# Mutating a minibinder against a Chloroflexota acyl-CoA thioesterase

The site on this Chloroflexota acyl-CoA thioesterase poses a mixed chemical problem. An exposed strand offers backbone hydrogen bonds, while the surface around it combines aromatic rings, small aliphatic groups and charged side chains. A binder has to complement these without burying polar atoms that lack a partner. Every structure and binding outcome described here is computed, and none is measured.

Target sequence: MRFAETDAMGVVHHSAYIVWFEAARVAWMEAIGLPYAEFAASGHHFSVTGLRGEYRAPARFGDVVRVTASLSQLRSRQVTFEYTVTHAETGQLLMTGATDHICVDLEGKMTRIPDVFVERIRSGIEKLAAGHP

Starting minibinder: QNLILLALPPEFTRRNRRAVERLVAEFRRRLARRGWRIIAARPEPPPDAPGDDGPYQLVVVVRVPDVAAGREARREFYRLARERLEAAANQ

Here is the predicted structure of the unmutated complex.
């Protein structure tokens, strides 16, 4: 029996989207000027509490896909990311999704996102929207 | 960001774990020369499934700058995979 491709069609298993979303979040945080590694080094993590998605068309192994993340909600202890996945060559929409997260400390306890990071996120979002670093 | 999604050839079984590890390590080195990065190399489904003869189901995700780089990464991965299958078969 075959590998991760869904049977005879070479279709990527839907569980792979979690990996894609994570990669997009990391890239988004880099783009807004708060690399995830720096956030993590401060003793904080965003722990996933919810995942949702809508499949529009299959992705196939060997395709190049473009995954885009944006922050749709920023609260004192919670963030929500939204995602789109498109086929990089055709622009076809393959999937949309979202993840909900809580901020946790090194012991896994829910904690407030430090104000300095909230300010950096907001400032970074403004700069990204304006097309400037 | 642009990602290329690569599945391990089905000829690899769980008995070939060492060959798969060598494949991924060499692929990572070759990509690094171009500034391209593997961002995930995960079994799919989880490796706790029974049976050593079952396919070694690995998905490799690479961040690339454009579609052409994605195609090049794909060519390189499958070339290395063929080499590792031949090496494993000769042991």
């Amino acid at each position: 029996m075959r590998f991760a491709e869904t049977d005879a069609m070479g279709v990527v298993h839907h569980s792979a989207y979690i990996v894609w979303f994570e990669a997009a979040r990391v890239a988004w945080m880099e783009a807004i000027g708060l690399p995830y590694a720096e956030f993590a080094a401060s003793g904080h993590h965003f722990s996933v509490t919810g995942l949702r998605g809508e499949y529009r068309a299959p992705a196939r192994f060997g395709d190049v896909v473009r995954v885009t993340a944006s922050l749709s909600q920023l609260r004192s202890r919670q963030v929500t990311f939204e995602y789109t996945v498109t086929h990089a060559e055709t622009g076809q929409l393959l999937m949309t999704g979202a993840t909900d997260h809580i901020c946790v400390d090194l012991e896994g306890k829910m904690t407030r996102i430090p104000d300095v990071f909230v300010e950096r996120i907001r400032s970074g979002i403004e700069k990204l929207a304006a097309g400037h670093p | 960001q642009n990602l290329i999604l690569l599945a391990l050839p089905p000829e690899f079984t769980r008995r070939n774990r060492r060959a798969v590890e060598r494949l991924v390590a060499e692929f990572r080195r070759r990509l690094a020369r171009r500034g391209w990065r593997i961002i995930a190399a995960r079994p799919e489904p989880p490796p706790d499934a029974p049976g050593d003869d079952g396919p070694y189901q690995l998905v490799v995700v690479v961040r690339v700058p454009d579609v052409a780089a994605g195609r090049e990464a794909r060519r390189e991965f499958y070339r290395l995979a063929r080499e590792r299958l031949e090496a494993a078969a000769n042991q």

In the starting model, the binder's first strand pairs with the target strand running from Gly62 to Val67. Binder Leu3 and Leu5 lie against target Trp20, while binder Ala7 and Val59 meet target Phe61. From the binder's third helix, Arg71 forms a salt bridge with target Glu89. Each design below mutates the current lead, initially this starting sequence, and is compared with it. All mutations are in the binder.

## 1. Leu3→Tyr, Ile4→Glu, Glu44→Ala

With Leu3→Tyr, Ile4→Glu and Glu44→Ala, the design is a poorer predicted binder. It yields no reliable model of the complex. In the lead, Leu3 touches target Trp20 and Val67, Ile4 lies along target Gly62 to Val64, and Glu44 is peripheral. Added bulk and charge on the pairing strand may be responsible, but the effects cannot be separated.

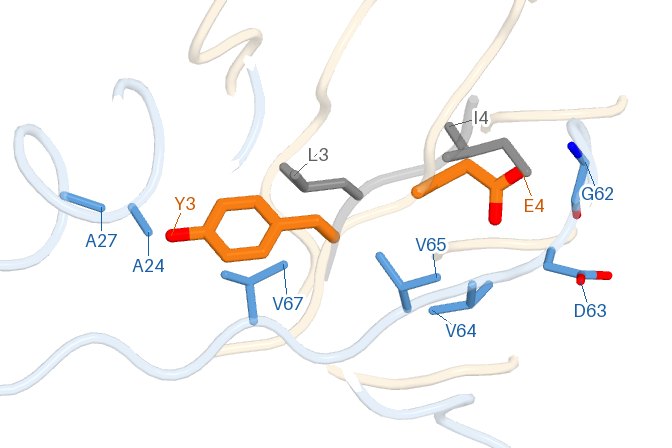
Leu3→Tyr and Ile4→Glu near target Val64, Val65 and Val67, with old side chains in gray, new ones in orange and target residues in blue. These views use one predicted model apiece and draw its polar contacts as dashes; the text goes by what most predictions agree on, which may be fewer bonds.

## 2. Ile4→Leu, Pro46→Asp

Ile4→Leu with Pro46→Asp is predicted to boost binding, and this design becomes the current lead. Leu4 keeps the contact with target Val64 but gives up target Gly62 and Asp63. Loop position 46 has no lasting contact in either form, and binder Arg63 loses its salt bridge to target Glu30. These contacts do not explain the gain.

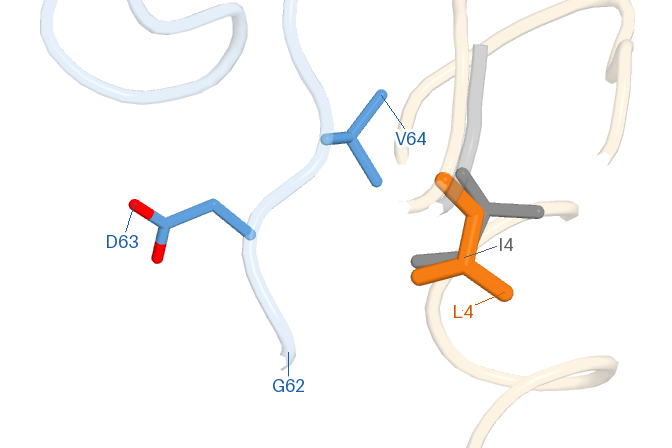
Ile4→Leu beside target Gly62, Asp63 and Val64.

## 3. Leu5→Asn, Val61→Ile, Val64→Tyr

Leu5→Asn, Val61→Ile and Val64→Tyr together come out far behind in the prediction. No dependable binding geometry emerges. The binder's Val61 and Val64 only graze the target, whereas Leu5 rests against target Trp20 and Val65. A polar amide plausibly suits that nonpolar patch badly, although the other mutations may contribute.

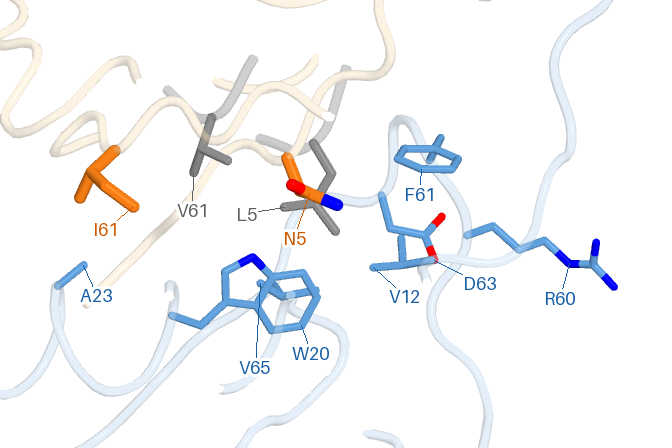
Leu5→Asn and Val61→Ile near target Trp20, Phe61 and Val65.

## 4. Ile39→Arg

Predicted affinity falls with Ile39→Arg. This second-strand isoleucine brushes target Ala23, and arginine finds no stable partner, though binder Arg63 regains target Glu30. So small a contact change explains little. Isoleucine's preference for strands may help support the binder's own sheet.

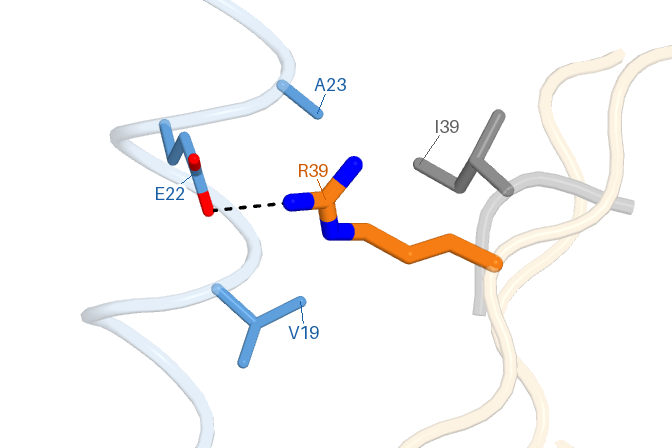
Ile39→Arg near target Val19, Glu22 and Ala23.

## 5. Arg75→Lys

Arg75→Lys leaves predicted binding essentially unchanged, and the lead is retained. Neither side chain engages the target consistently from the third helix, and the positive charge is conserved. Binder Gln1 loses contact with target Ala27 at no evident cost.

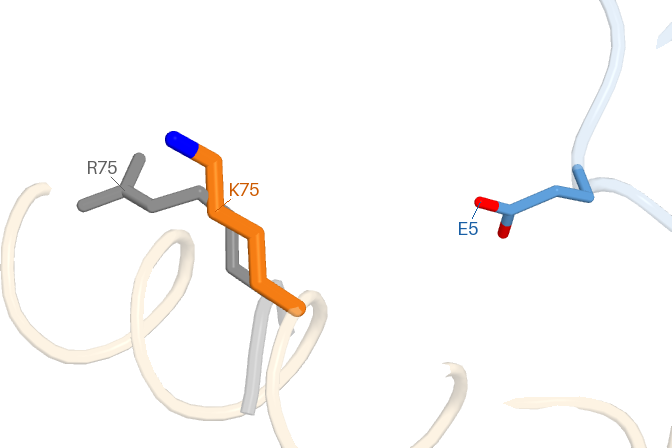
Arg75→Lys with target Glu5.

## 6. Ala7→Phe

Ala7→Phe is predicted to diminish binding. Both side chains touch target Phe61 from the first strand, so the ring gains no new partner. A methyl group may already fill the available space.

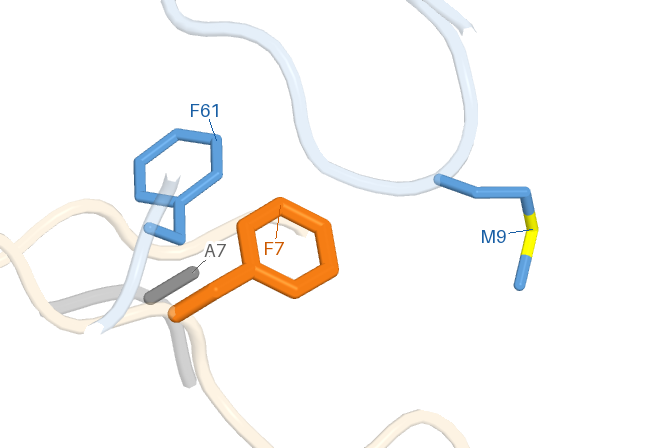
Ala7→Phe near target Met9 and Phe61.

## 7. Leu3→Phe, Val59→Ile

The design carrying Leu3→Phe and Val59→Ile comes out behind in the prediction. Phe3 keeps its backbone pairing and its contact with target Val67, but trades target Trp20 for Ala23 and Val65. Ile59, on the third strand, meets target Phe61 as valine does. Losing the tryptophan contact is a possible cause, though neither mutation is tested alone.

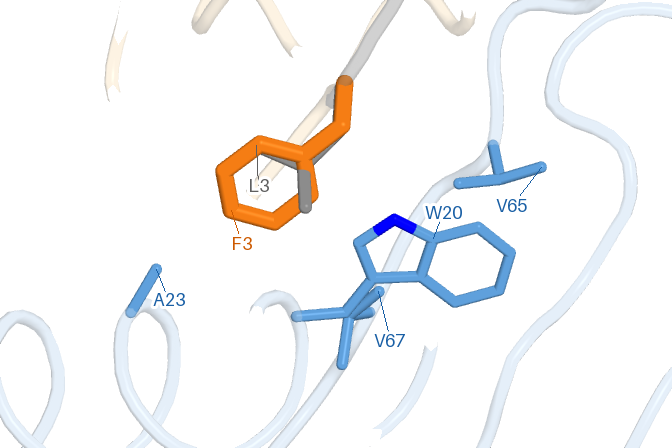
Leu3→Phe among target Trp20, Ala23, Val65 and Val67.

## 8. Gly70→Trp, Tyr78→Phe

Gly70→Trp with Tyr78→Phe makes a much poorer predicted binder. Both lie in the third helix. Where glycine only skims target Val64, Trp70 presses against it and hydrogen-bonds to target Glu89. Position 78 moves from target Ala4 to Phe3, Glu5 and Ala8, and other binder residues also pick up contacts near the target's N-terminus. The broader interface does not account for the loss, but fitting an indole in place of glycine may strain the helix packing.

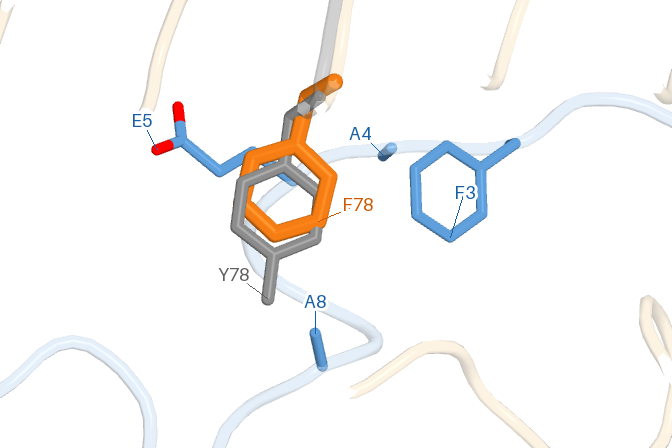
Tyr78→Phe near target Phe3, Ala4, Glu5 and Ala8.

## 9. Tyr78→Leu

Predicted affinity holds about level with Tyr78→Leu, which is not carried forward. Leucine gives up the tyrosine's contact with target Ala4 and forms no lasting replacement. That contact therefore appears dispensable.

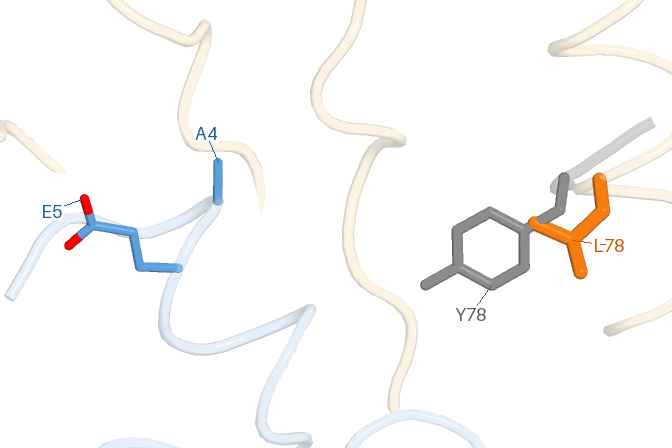
Tyr78→Leu near target Ala4 and Glu5.

## 10. Gln1→Leu, Asn2→Gly

Combining Gln1→Leu and Asn2→Gly is predicted to diminish binding. Leu1 adds target Ala23 and Ala24 to the existing Ala27 contact, and binder Arg63 recovers its salt bridge. Gly2, however, loses the asparagine's contact with target Val64 and its hydrogen bond to target Arg66. Glycine's flexibility may also loosen the strand, outweighing any benefit from leucine.

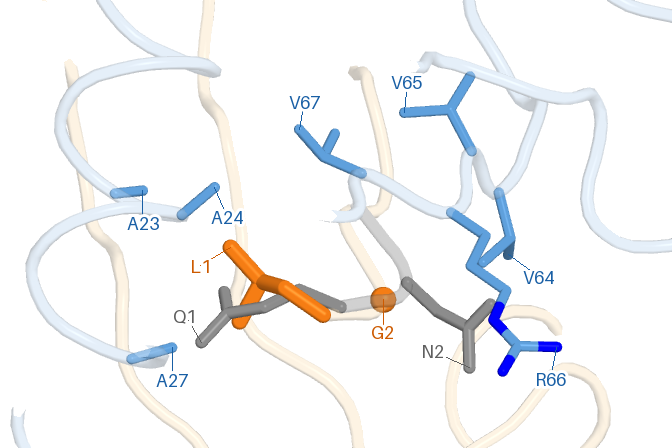
Gln1→Leu and Asn2→Gly near target Ala23, Ala24, Ala27, Val64 and Arg66.

## 11. Phe12→Asp

Phe12→Asp gives a better predicted binder and becomes the current lead. The phenylalanine, in the first helix, has no persistent target contact. Asp12 touches target Phe3, as binder Leu8 and Ala81 now do, and binder Pro9 reaches target Met9. Aspartate is an unlikely partner for a nonpolar ring, so the benefit may be indirect, through the way this region settles against the target's N-terminal segment.

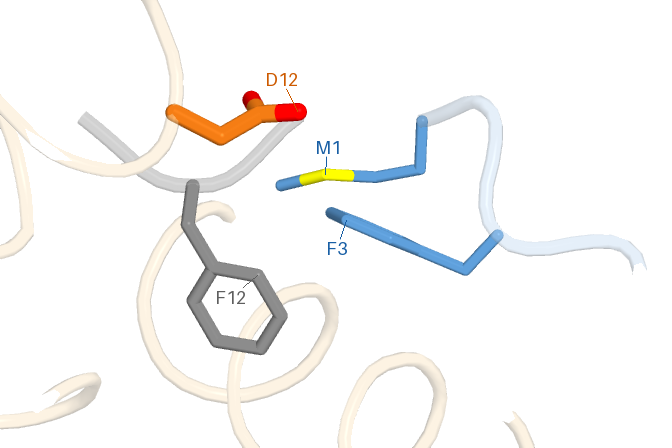
Phe12→Asp near target Met1 and Phe3.

## 12. Gln1→Met, Ala40→His, Gln57→Arg

Predicted affinity rises with Gln1→Met, Ala40→His and Gln57→Arg, and all three pass into the current lead. Met1 keeps the backbone pairing and the contact with target Ala23, and extends to target Ala24 and Val67, nonpolar groups suited to a flexible thioether. His40, on the second strand, settles against target Val19, which alanine only grazes. Arg57, on the third, retains target Phe61 and adds a hydrogen bond to the backbone of target Val11. Binder Leu8 loses target Phe3. Each mutation could help, and none can be credited alone.

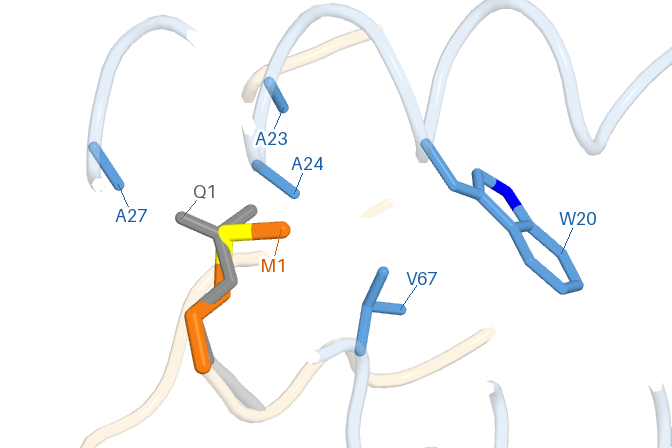
Gln1→Met near target Ala23, Ala24 and Val67.

## 13. Leu5→Glu, Arg57→Asn

Leu5→Glu with Arg57→Asn comes out behind in the prediction. In the lead, Leu5 sits among target Trp20, Phe61 and Val65. Glu5 hydrogen-bonds to the tryptophan and reaches target Val12, but loses Val65 and the backbone bond to target Asp63. The shorter Asn57 loses both target Val11 and Phe61. Either that loss or the cost of burying a carboxylate could explain the result.

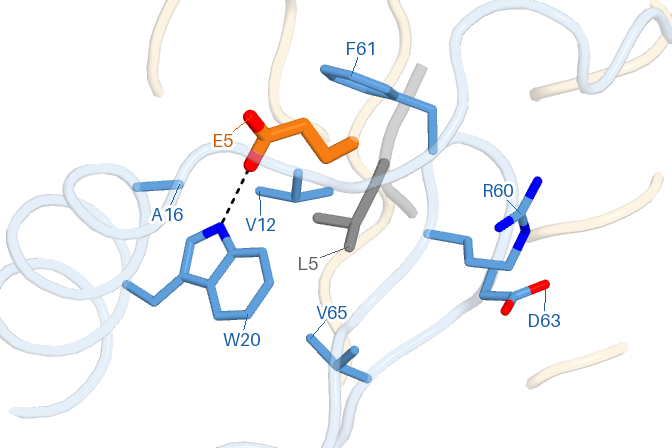
Leu5→Glu among target Val12, Trp20, Phe61 and Val65.

## 14. Leu4→Asn, Leu6→Ser

Predicted affinity falls sharply with Leu4→Asn and Leu6→Ser. The complex cannot be modelled with confidence. In the lead, Leu4 covers target Val64 and Leu6 lightly touches target Phe61. Small polar replacements remove nonpolar surface and may destabilize the pairing strand.

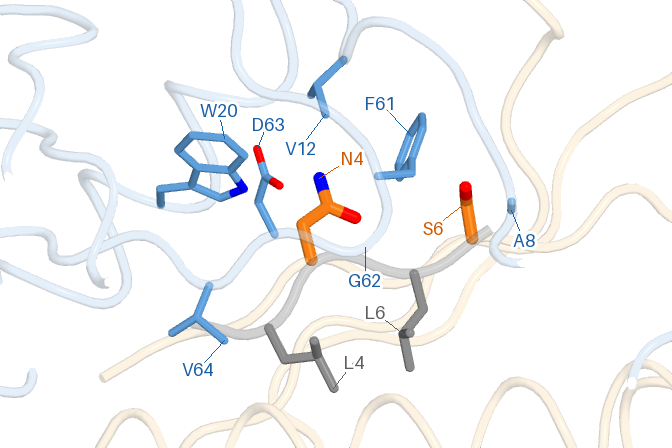
Leu4→Asn and Leu6→Ser, laid onto the earlier design's pose, near target Phe61 and Val64.

## 15. Leu5→Phe, Arg71→Ser

With Leu5→Phe and Arg71→Ser, the design is a far poorer predicted binder. It has no trustworthy bound arrangement. A rigid ring replaces the leucine beside target Trp20, and serine cannot reproduce the arginine's salt bridge to target Glu89. This design alone cannot apportion the loss.

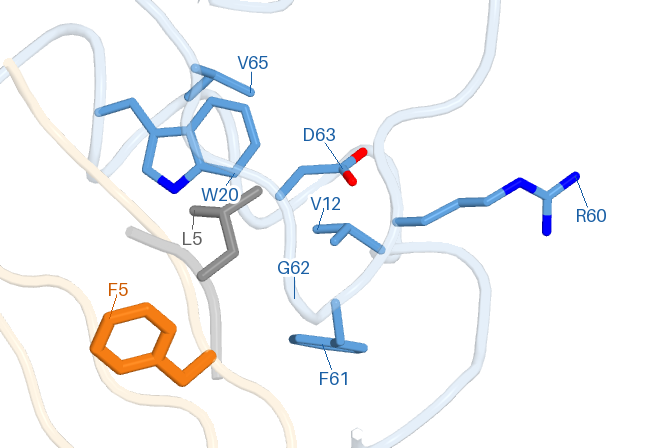
Leu5→Phe, laid onto the earlier design's pose, near target Trp20, Phe61 and Val65.

## 16. Leu5→Ala, Arg63→Leu

Leu5→Ala together with Arg63→Leu is predicted to diminish binding. Ala5 still touches target Phe61 but loses Trp20, Val65 and the backbone bond to Asp63. Binder Arg57 also loses its hydrogen bond to target Val11. Position 63 has only a marginal contact to give up, which suggests that an underfilled pocket at position 5 is the larger problem.

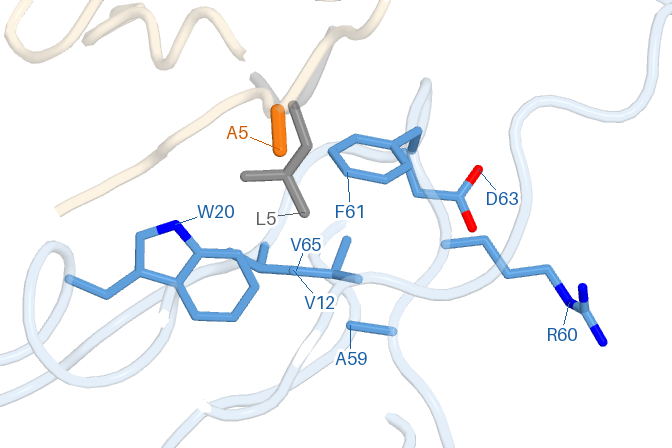
Leu5→Ala near target Trp20, Phe61 and Val65.

## 17. Leu5→His, Asp12→Phe, Arg74→Ala

Predicted affinity falls for the combination of Leu5→His, Asp12→Phe and Arg74→Ala. His5 keeps the leucine's contacts, adds target Val12 and hydrogen-bonds to target Trp20. Phe12 touches target Arg2 and Phe3, where Asp12 has no steady contact in this lead, but it reverses an earlier favorable mutation. Ala74 gives up the arginine's hydrogen bond to the backbone of target Gly62, and binder Arg57 loses target Val11. Any of the three mutations could contribute.

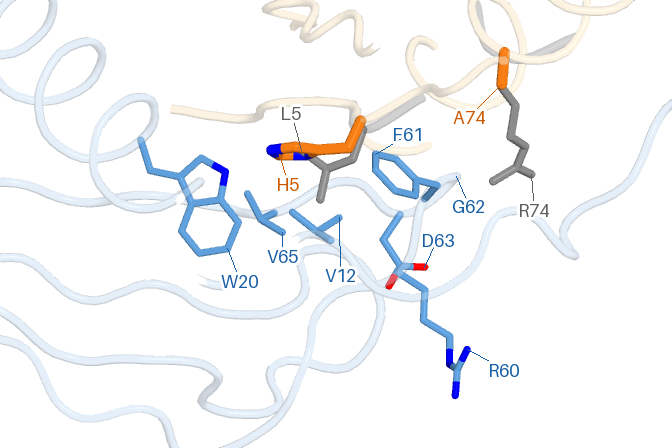
Leu5→His and Arg74→Ala near target Trp20, Phe61, Gly62 and Val65.

## 18. Leu5→Phe

Leu5→Phe alone comes out far behind in the prediction. The ring preserves the contacts with target Trp20, Phe61 and Val65, keeps the backbone pairing and adds target Val12, so no missing contact explains the drop. The pocket appears to select for leucine's shape as well as its nonpolar character. This mutation could by itself account for much of the loss in design 15.

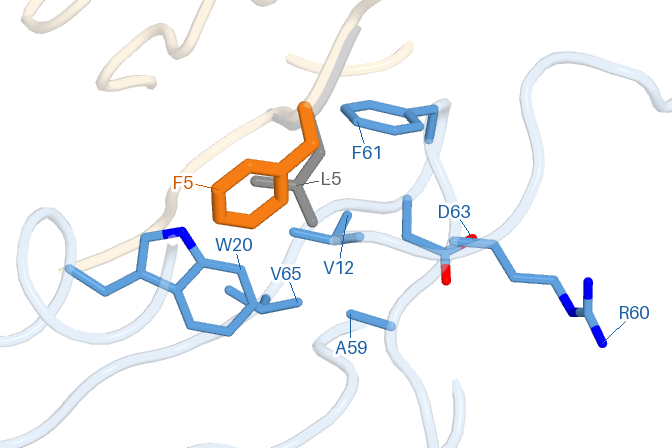
Leu5→Phe among target Val12, Trp20, Phe61 and Val65.

## 19. Leu3→Ile, Ala7→Leu

Leu3→Ile with Ala7→Leu is predicted to diminish binding severely. The binder shifts on the target. Ile3 leaves target Trp20 and its backbone pairing with Val65 for Gly62 and Val64, while Leu7 loses target Phe61. Binder Met1 likewise abandons its pairing with target Val67. Branching nearer the backbone at position 3, extra bulk at position 7, or both may disrupt the strand's alignment.

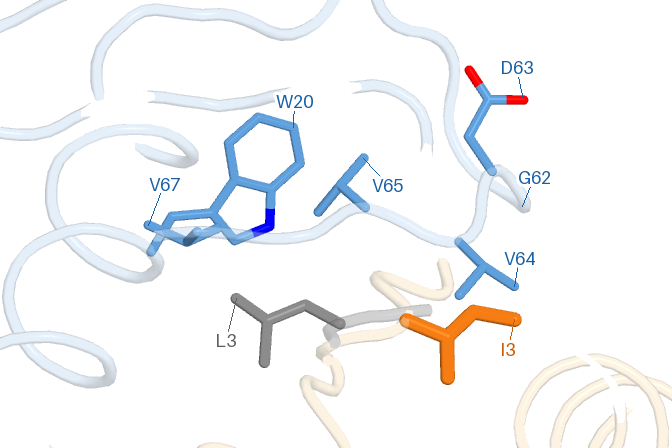
Leu3→Ile near target Trp20, Gly62, Val64 and Val65.

## The resulting binder

Design 12 is the best overall, a far better predicted binder than the start, with a confidently modelled interface. It carries Gln1→Met, Ile4→Leu, Phe12→Asp, Ala40→His, Pro46→Asp and Gln57→Arg.

Final sequence: MNLLLLALPPEDTRRNRRAVERLVAEFRRRLARRGWRIIHARPEPDPDAPGDDGPYRLVVVVRVPDVAAGREARREFYRLARERLEAAANQ

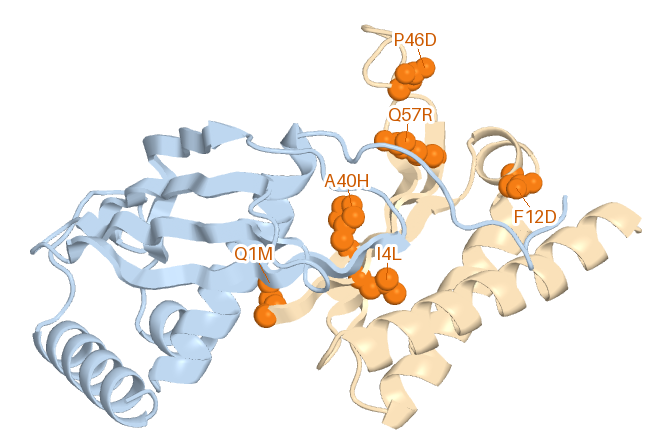
The final complex, with the target in pale blue, the binder in pale orange and side chains that differ from the start as orange spheres.

## What the predictions favor

The predictions favor a binder strand that pairs, through positions 1, 3 and 5, with the target backbone from Gly62 to Val67. Its side chains are mostly aliphatic and closely fitted: Met1 against target Ala23 and Ala24, Leu3 against Trp20, Leu4 over Val64, Leu5 among Trp20, Phe61 and Val65, and a small Ala7 beside Phe61. Every design that replaces Leu5 is a poorer predicted binder, although only phenylalanine is tested alone.

Around this strand, the favored design places binder Arg57 and Arg74 against the target backbone, Arg71 against target Glu89 and His40 against target Val19, though their separate contributions are unresolved. Aspartate is preferred to phenylalanine at binder position 12 and isoleucine to arginine at 39, while positions 75 and 78 tolerate the single substitutions tried.

The predictions disfavor aromatic rings at binder positions 5 and 7. With less certainty, they also disfavor rings at 3 and 70, glycine at 2, and polar replacements for the first strand's leucines. Extra contacts often accompany weaker predicted binding here, so preserving the strand's alignment and fit appears more useful than enlarging the interface.